# Reshaping a nanobody against a Nostocales GAF domain

The target is a GAF domain-containing protein from the cyanobacterial order Nostocales, and the sequence used may cover just one domain of it.

Target sequence: MEKTAELTYPLTVNDTVFPHFVLENLLSVLLDCIRQVMNVDTITILLPTKSGQQLAVCATIGLEEEIVEAVRIPIGQGFAGRIAASGKQMIVDDLSKVEVVSPILRNKGIQSMIGVPLLLKEGASGVFHVGTFRHCEFTKDDVQRLQLVGDRIGSAIEPFVTDILET

The binder is a 121-residue nanobody, numbered sequentially along its chain rather than by an antibody scheme.

Starting nanobody: QVQLVESGGGSVQAGGSLRLSCAASGVTDDIDVMGWFRQAPGKQREFVAAINVSTGRTYYADSVKGRFTITRDNAKNTMYLQMDSLKPEDTAVYYCNADETDDDGKFYYYWGQGTQVTVSS

The two are predicted to dock like this:
């Protein structure tokens, strides 16, 4: 029996294990439902680090090695980093044409992605993205649906973000 | 289309300073983020700094934070990189970069031609 969620999230340090554990379980169930409803293969939430200069993976289905390896993505670099820096939604039909910082993500076989900012307090931005192992021409409607879900996720995690930014 | 032209590169001794400029021209109204990347011989291109055009918020690689400063003059559509306390490890070709998102949400990247920075011991 292995319990790896506590090893990967800074939320457990300040608020005790109980609030972080509950949030991780709820996020995992929610992410899996969204993944199935949207018919995508990966789904990931990234949050800004304490410095505000990088992103860290908070929760994912499909890219779990990024949590284990403590992947950090500079804000301003690559798919996720540019979403966080611009605050804009992004559609990528062919991921081979876009810079990706994480070698885990690059090597996962993801062909198409969409991502949206997770707007947080003080103008900080996380990132919420999904990917497919098949070529997929995501539409503006797909991205807007992802944004609506991302807005709900952002609201739900906002009370805990201060603990994340304090790491 | 957006065209980016870098200038201000050159040679300096370690501990010196340089200021790079990147002028953007063409249809620039939709530029979201501008940034600087660099590539040393035999290495991959790496991130240096970025600035959000509308908010002015800046981001830096750990290796340059505290030494480099990115700024932008909105009236001139020009981005700057002030590089202080330069080290031989900062020797590279520096590239200006900009992005935009079209009405359909599609993402576009634009790169400059690069300007050489050489820092000697």
């Amino acid at each position: 029996m292995e319990k790896t969620a506590e090893l990967t999230y800074p939320l457990t340090v300040n608020d005790t294990v109980f609030p972080h554990f509950v949030l991780e379980n709820l996020l995992s169930v929610l992410l899996d439902c969204i993944r199935q409803v949207m018919n995508v293969d990966t789904i990931t939430i990234l949050l800004p680090t304490k410095s505000g200069q990088q992103l860290a993976v908070c929760a994912t289905i499909g890219l779990e090695e990024e949590i284990v390896e403590a992947v950090r993505i500079p804000i301003g670099q690559g798919f996720a980093g540019r979403i966080a820096a611009s605050g804009k939604q992004m559609i990528v039909d062919d991921l081979s044409k876009v810079e990706v910082v994480s070698p885990i993500l690059r090597n996962k076989g993801i062909q198409s992605m969409i991502g949206v900012p997770l707007l947080l307090k003080e103008g900080a931005s996380g990132v919420f993205h999904v990917g497919t192992f098949r070529h997929c021409e995501f539409t503006k409607d797909d991205v807007q649906r992802l944004q609506l879900v991302g807005d709900r996720i952002g609201s739900a995690i906002e009370p805990f973000v201060t603990d994340i930014l304090e790491t | 289309q957006v065209q980016l032209v870098e200038s201000g590169g050159g040679s300096v001794q370690a501990g010196g300073s340089l200021r790079l400029s990147c002028a953007a021209s063409g249809v620039t109204d939709d530029i979201d983020v501008m940034g600087w990347f660099r590539q040393a011989p035999g290495k991959q291109r790496e991130f240096v700094a970025a600035i959000n055009v509308s908010t002015g918020r800046t981001y830096y690689a750990d290796s340059v934070k505290g030494r480099f400063t990115i700024t932008r003059d909105n009236a001139k559509n020009t981005m700057y990189l002030q590089m202080d306390s330069l080290k031989p490890e900062d020797t590279a070709v520096y590239y200006c970069n900009a992005d935009e998102t079209d009405d359909d949400g599609k993402f576009y990247y634009y790169w400059g031609q690069g300007t050489q920075v050489t820092v000697s011991s």

The site on the target centres on a helix bearing Arg82, Ala85 and Ser86, followed by Lys88 in a loop and Met90 and Ile91 in a strand. Around these lie the loop from Pro74 to Gln77, along with Gln53, Asp93 and Lys140. The nanobody meets this surface with all three CDRs and part of its framework.

All structures and binding effects here are computed, and none has been tested experimentally. Each variant is built on, and compared with, the best design so far, which I call the template.

## D32W

The D32W variant is predicted to lose much of its affinity for the target. Asp32, in CDR1, lies against the target's Lys88 and forms a salt bridge with it. With tryptophan there, the complex cannot be modelled reliably. The substitution both removes a charge and adds a bulky ring, and this variant alone cannot say which matters more.

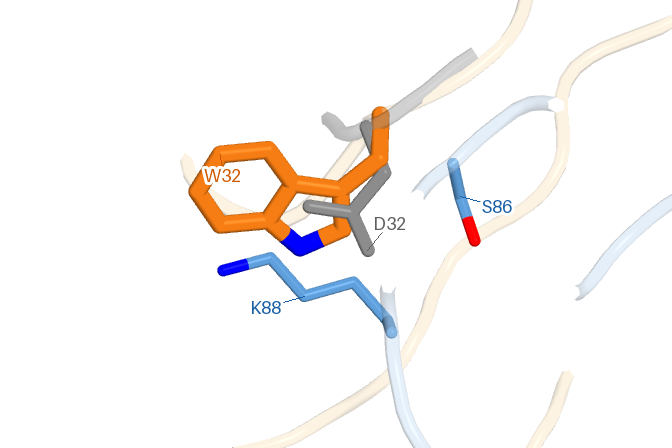
D32W beside the target's Ser86 and Lys88, with the old side chain in gray, the new one in orange and target residues in blue. The close-ups each come from a single predicted structure, whose polar contacts are dashed; a bond that most other predictions lack is treated as absent in the text.

## T101V

In this binder, T101V boosts predicted binding. Thr101, in CDR3, only grazes the target's Lys88 and Gln89, whereas valine packs against Met90. Exchanging a hydroxyl for a methyl keeps the shape and probably offers methionine a better, nonpolar neighbour. Nearby, the binder's Phe107 gains a main-chain hydrogen bond with Ile91 and a contact with Val92, although framework Lys65 leaves the target's Gln53. This variant becomes the template.

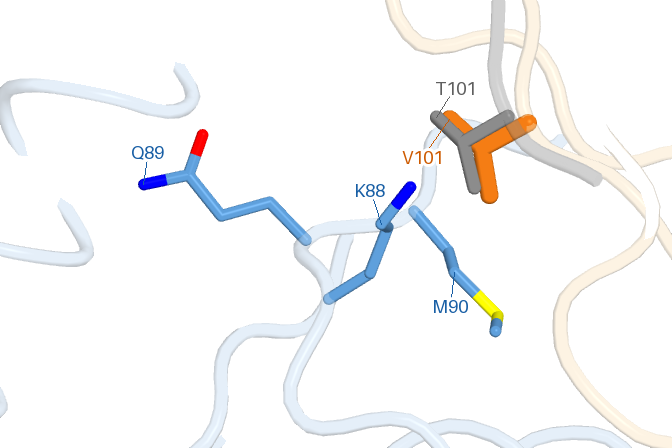
T101V with the target's Lys88, Gln89 and Met90.

## K106R

K106R comes out as roughly neutral for computed affinity. Lys106, in CDR3, rests on the target's Ile91 and forms a salt bridge with Asp93. Arginine does the same and adds a hydrogen bond to the backbone of the target's Phe138, but the extra bond brings no clear benefit. The template keeps its lysine.

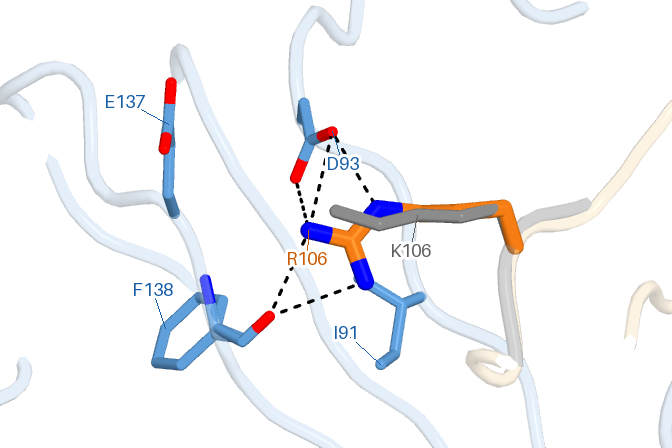
K106R with the target's Ile91, Asp93, Glu137 and Phe138.

## Y109A

Against the template, Y109A is predicted to make a poorer binder. Tyr109, in CDR3, packs against the target's Arg82 and Glu99, and hydrogen-bonds to Glu99 and the backbone of Gly78. Alanine makes no lasting contact, and the binder's Val101 also slips from Met90 to Lys88. The likely cost is leaving this polar patch without a partner, and Tyr109 stays.

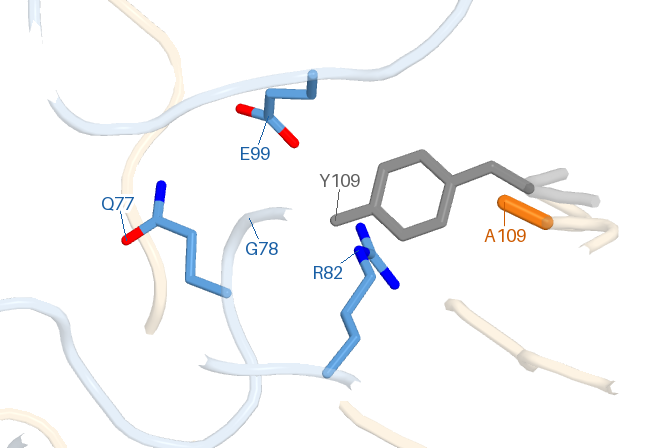
Y109A with the target's Gln77, Gly78, Arg82 and Glu99.

## D99E

Should the binder carry D99E, its affinity is expected to fall sharply. The binder's Asp99, in CDR3, packs against the target's Arg82 and forms a salt bridge with it. Glutamate keeps the charge, yet no dependable binding mode emerges. Perhaps the extra methylene misplaces the carboxylate; evidently a negative charge here is not sufficient.

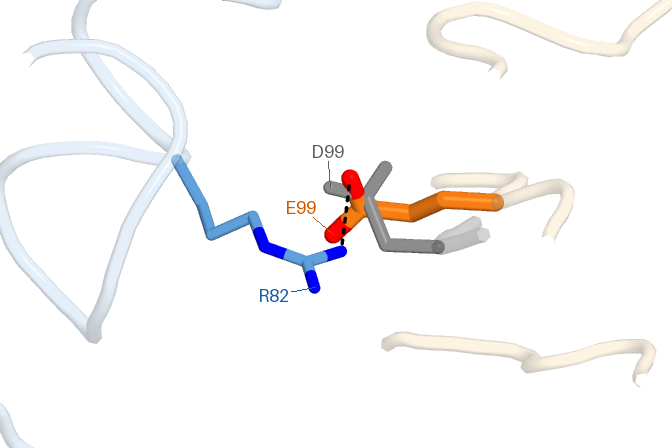
D99E next to the target's Arg82.

## Y59L and D99Y

The variant with Y59L and D99Y is predicted to bind far more weakly. Tyr59, in CDR2, packs on the target's Ile75 and Ala85, while Asp99 supplies the salt bridge to Arg82. Both interactions are disturbed at once, and the docking becomes uncertain. Leaving Arg82 without its acidic partner is a plausible cause, but the two substitutions cannot be separated.

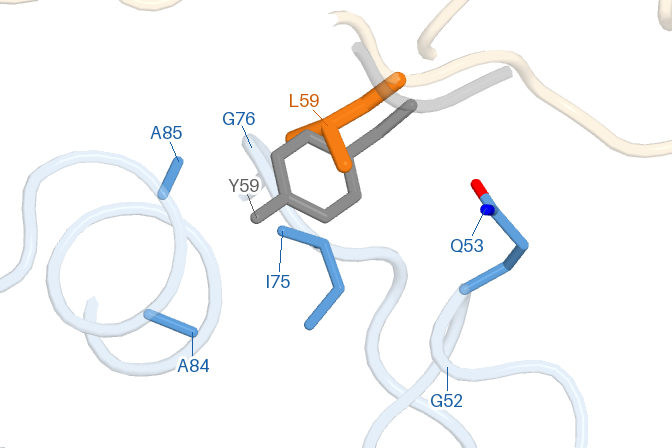
Y59L among the target's Gln53, Ile75, Gly76, Ala84 and Ala85.

## Y109H

In this binder, Y109H greatly reduces predicted binding. Histidine is aromatic but shorter than tyrosine, and may be unable to reach the target's Gly78 and Glu99 as the hydroxyl does. With no trustworthy model of this complex, the contacts cannot explain why it fares worse than alanine did.

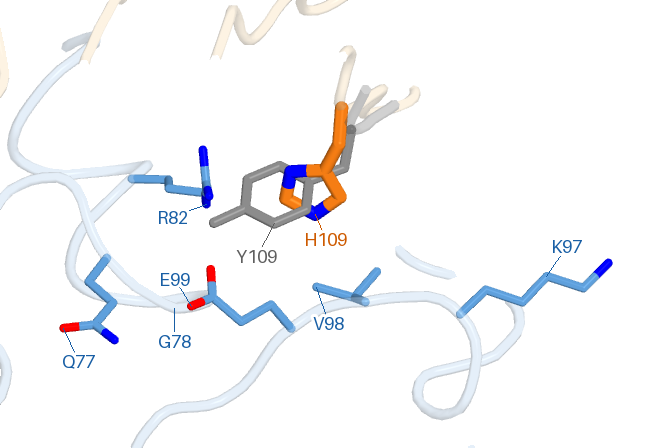
Y109H with the target's Gln77, Gly78, Arg82 and Glu99.

## G35D

The calculations class G35D as strongly affinity-reducing. Gly35, in CDR1, makes only glancing contact with the target's Arg82. An aspartate near that arginine looks attractive, but the nanobody no longer settles into a well-defined position. I suspect there is too little room for the side chain, or that its charge would be buried.

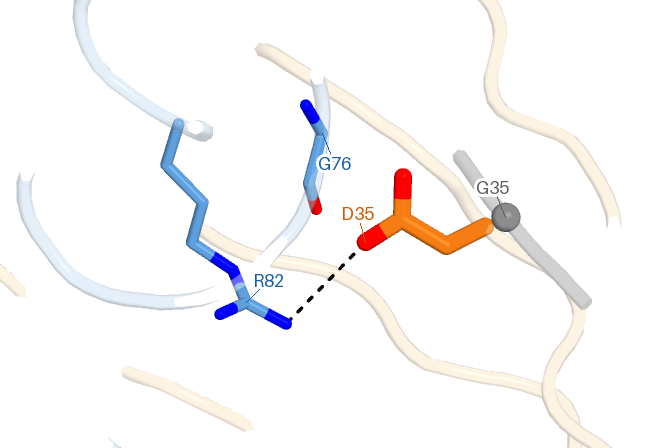
G35D near the target's Gly76 and Arg82.

## D99F and Y109D

Against the template, D99F with Y109D is predicted to make a better binder. The binder's Asp99 gives up its salt bridge with the target's Arg82, and phenylalanine packs on Arg82 and Ser86 instead. Tyr109 gives up its hydrogen bonds, and aspartate takes over the salt bridge. In effect, the ring and the acid trade places around the arginine.

Elsewhere, the binder's Val101 adds a contact with Lys88 and Lys65 returns to Gln53, while Asn97 loses its hydrogen bond to Arg82. The new arrangement may suit the arginine better, but neither substitution is tested alone, so the credit belongs to the pair. Both enter the template.

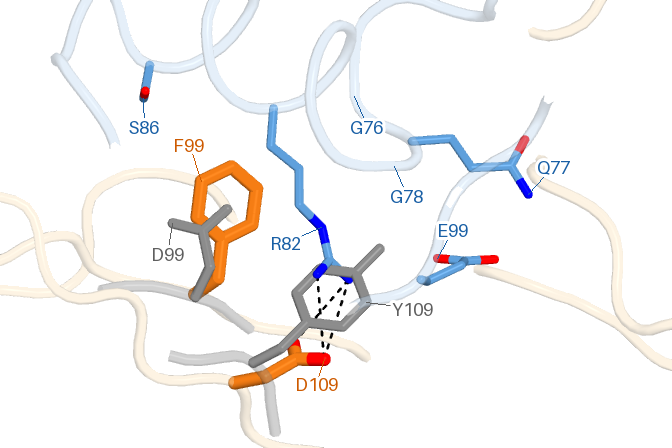
D99F and Y109D with the target's Gly78, Arg82, Ser86 and Glu99.

## G105Q

Should the binder carry G105Q, its predicted affinity holds about steady. Gly105, in CDR3, makes a main-chain hydrogen bond with the target's Ile91. Glutamine preserves it and also packs along Gln89, Met90 and Ile91, while the binder's Phe107 loses touch with Arg82. The backbone bond, which either residue can make, is probably what counts. Glycine is retained.

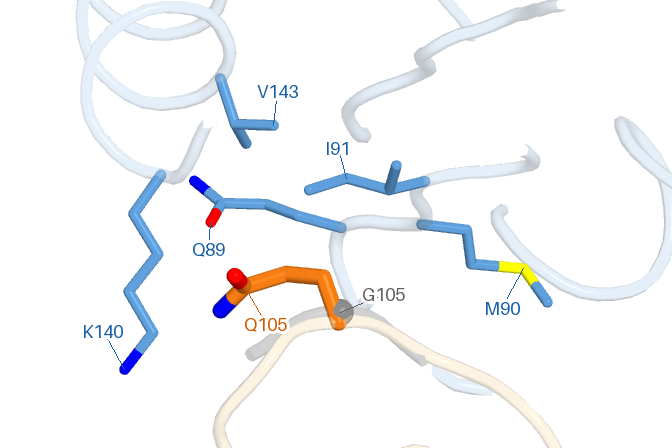
G105Q with the target's Gln89, Met90, Ile91 and Lys140.

## D32N and A50T

The variant with D32N and A50T is expected to keep about the template's affinity. Asn32 still lies against the target's Lys88, without the salt bridge. In CDR2, Thr50 packs on the target's Gly76, which alanine only brushed. Unless these effects cancel, the salt bridge is dispensable, which suggests that bulk was the trouble with tryptophan at position 32. Neither substitution is kept.

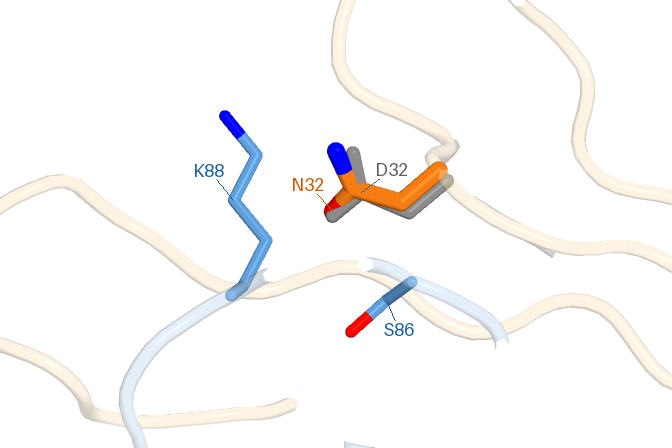
D32N beside the target's Ser86 and Lys88.

## Y59T

In this binder, Y59T leaves modelled binding essentially unchanged. Tyrosine packs on the target's Ile75 and Ala85; threonine loses Ala85 but still touches Ile75 and hydrogen-bonds to its backbone. The new bond may offset the smaller surface. A ring is apparently optional here, though the template retains Tyr59.

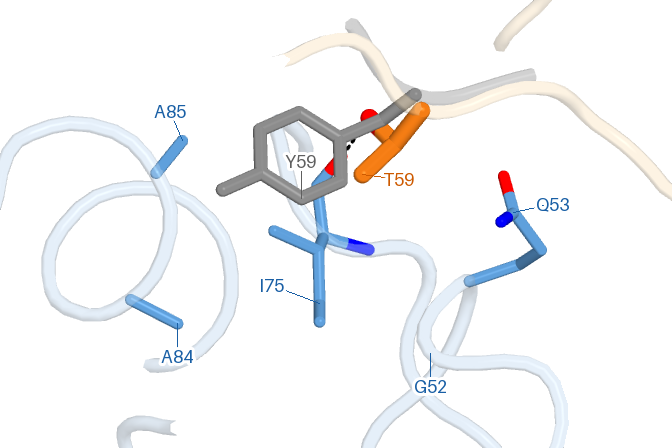
Y59T with the target's Gln53, Ile75, Ala84 and Ala85.

## R57Q and F99R

Together, R57Q and F99R register as a large loss of computed affinity. Arg57, in CDR2, only skims the target's Glu122, Gly123 and Ala124, whereas Phe99 packs on Arg82 and Ser86. The variant yields no convincing complex. Placing a positive charge against Arg82 is the likelier cause, although the pairing prevents a firm assignment.

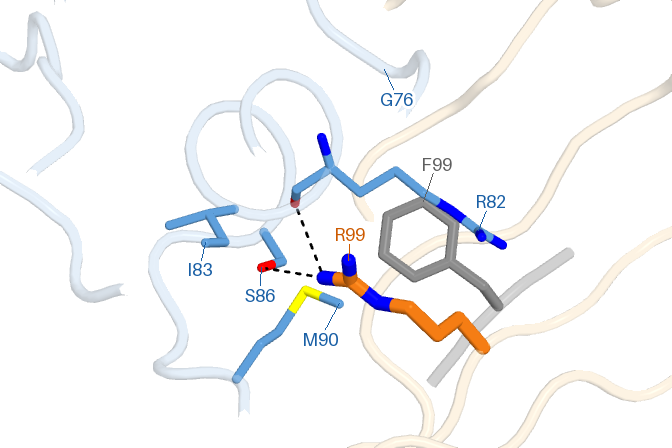
F99R with the target's Arg82, Ile83, Ser86 and Met90.

## R57V and D103W

Against the template, R57V with D103W is predicted to bind about equally well. Val57 gives up arginine's faint contact with the target altogether. In CDR3, Trp103 packs on the target's Lys140, which aspartate hardly reached. Both positions seem peripheral, and the tolerance of valine at 57 adds to the suspicion that F99R caused the previous loss. The template is unchanged.

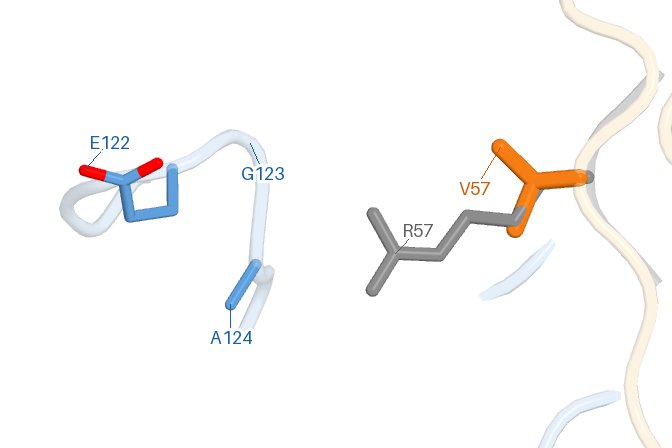
R57V near the target's Glu122, Gly123 and Ala124.

## T58E and V101L

Should the binder carry T58E and V101L, its affinity is expected to stay much the same. Position 58, in CDR2, just grazes the target's Gln53 with either side chain. Leu101 packs on Lys88 and Met90 as valine does, so this spot appears to accept either aliphatic residue without rewarding the larger. Neither is carried forward.

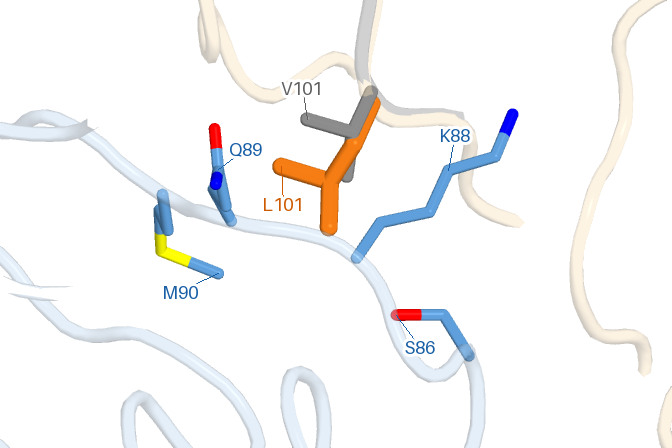
V101L with the target's Ser86, Lys88, Gln89 and Met90.

## K106V

The K106V variant is predicted to roughly match the template's affinity. Valine loses lysine's salt bridge with the target's Asp93 and finds no stable contact in its place. Since arginine also made little difference, this ion pair probably contributes little, as is common for bridges exposed to water. Lys106 remains.

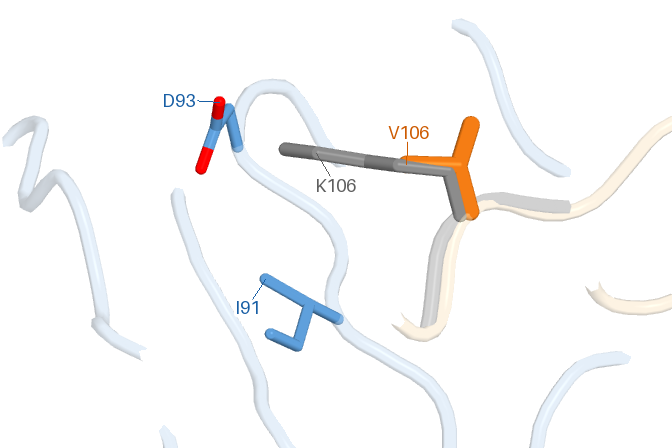
K106V with the target's Ile91 and Asp93.

## V33D

In this binder, V33D severely reduces predicted binding. Val33, in CDR1, packs on the target's Ala85 and Ser86, and aspartate holds neither. The nanobody shifts, pulling framework Phe47 off Pro74 and Gly76, and Phe37 off Gln77; new contacts elsewhere do not compensate. A carboxylate probably cannot afford to shed its water against this uncharged part of the helix. Valine stays.

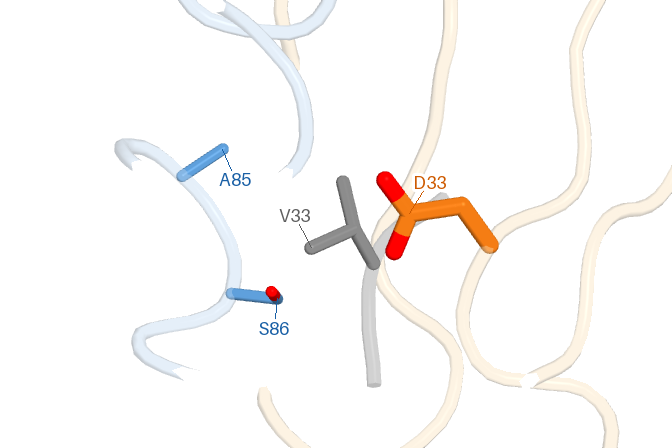
V33D with the target's Ala85 and Ser86.

## The resulting design

The best design carries D99F, T101V and Y109D, all in CDR3. It is predicted to bind far better than the starting nanobody, and its interface is modelled with confidence.

Final nanobody: QVQLVESGGGSVQAGGSLRLSCAASGVTDDIDVMGWFRQAPGKQREFVAAINVSTGRTYYADSVKGRFTITRDNAKNTMYLQMDSLKPEDTAVYYCNAFEVDDDGKFYDYWGQGTQVTVSS

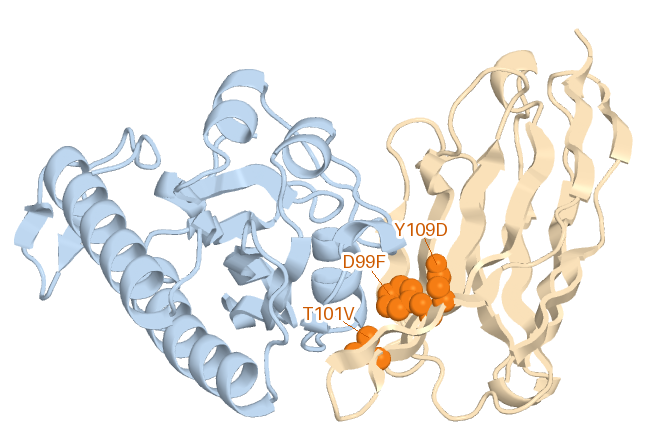
The whole final complex, with the target in pale blue, the binder in pale orange and side chains that differ from the start as orange spheres.

## What this target wants from a binder

The predictions favor giving the target's Arg82 both a ring to pack against and a well-placed carboxylate, best supplied here by the binder's Phe99 and Asp109 together. They also favor an aliphatic residue at 101 against the target's Met90, valine at 33 against Ala85 and Ser86, and glycine rather than aspartate at 35. The final model further rests on framework Phe37 and Phe47 against the Pro74 to Gln77 loop, on Phe107 against Arg82 and Met90, and on the main-chain bond from position 105 to Ile91, though their importance is not directly tested.

Binder positions 57, 58, 59, 103, 105 and 106 accept some quite different side chains, and extra contacts there bring no clear predicted gain. The models argue against a bulky ring at 32, an acid at 33 or 35, glutamate and probably arginine at 99, and, at least alongside Asp99, alanine or histidine at 109. Above all, they favor treating positions 99 and 109 as a pair, since both face the same arginine.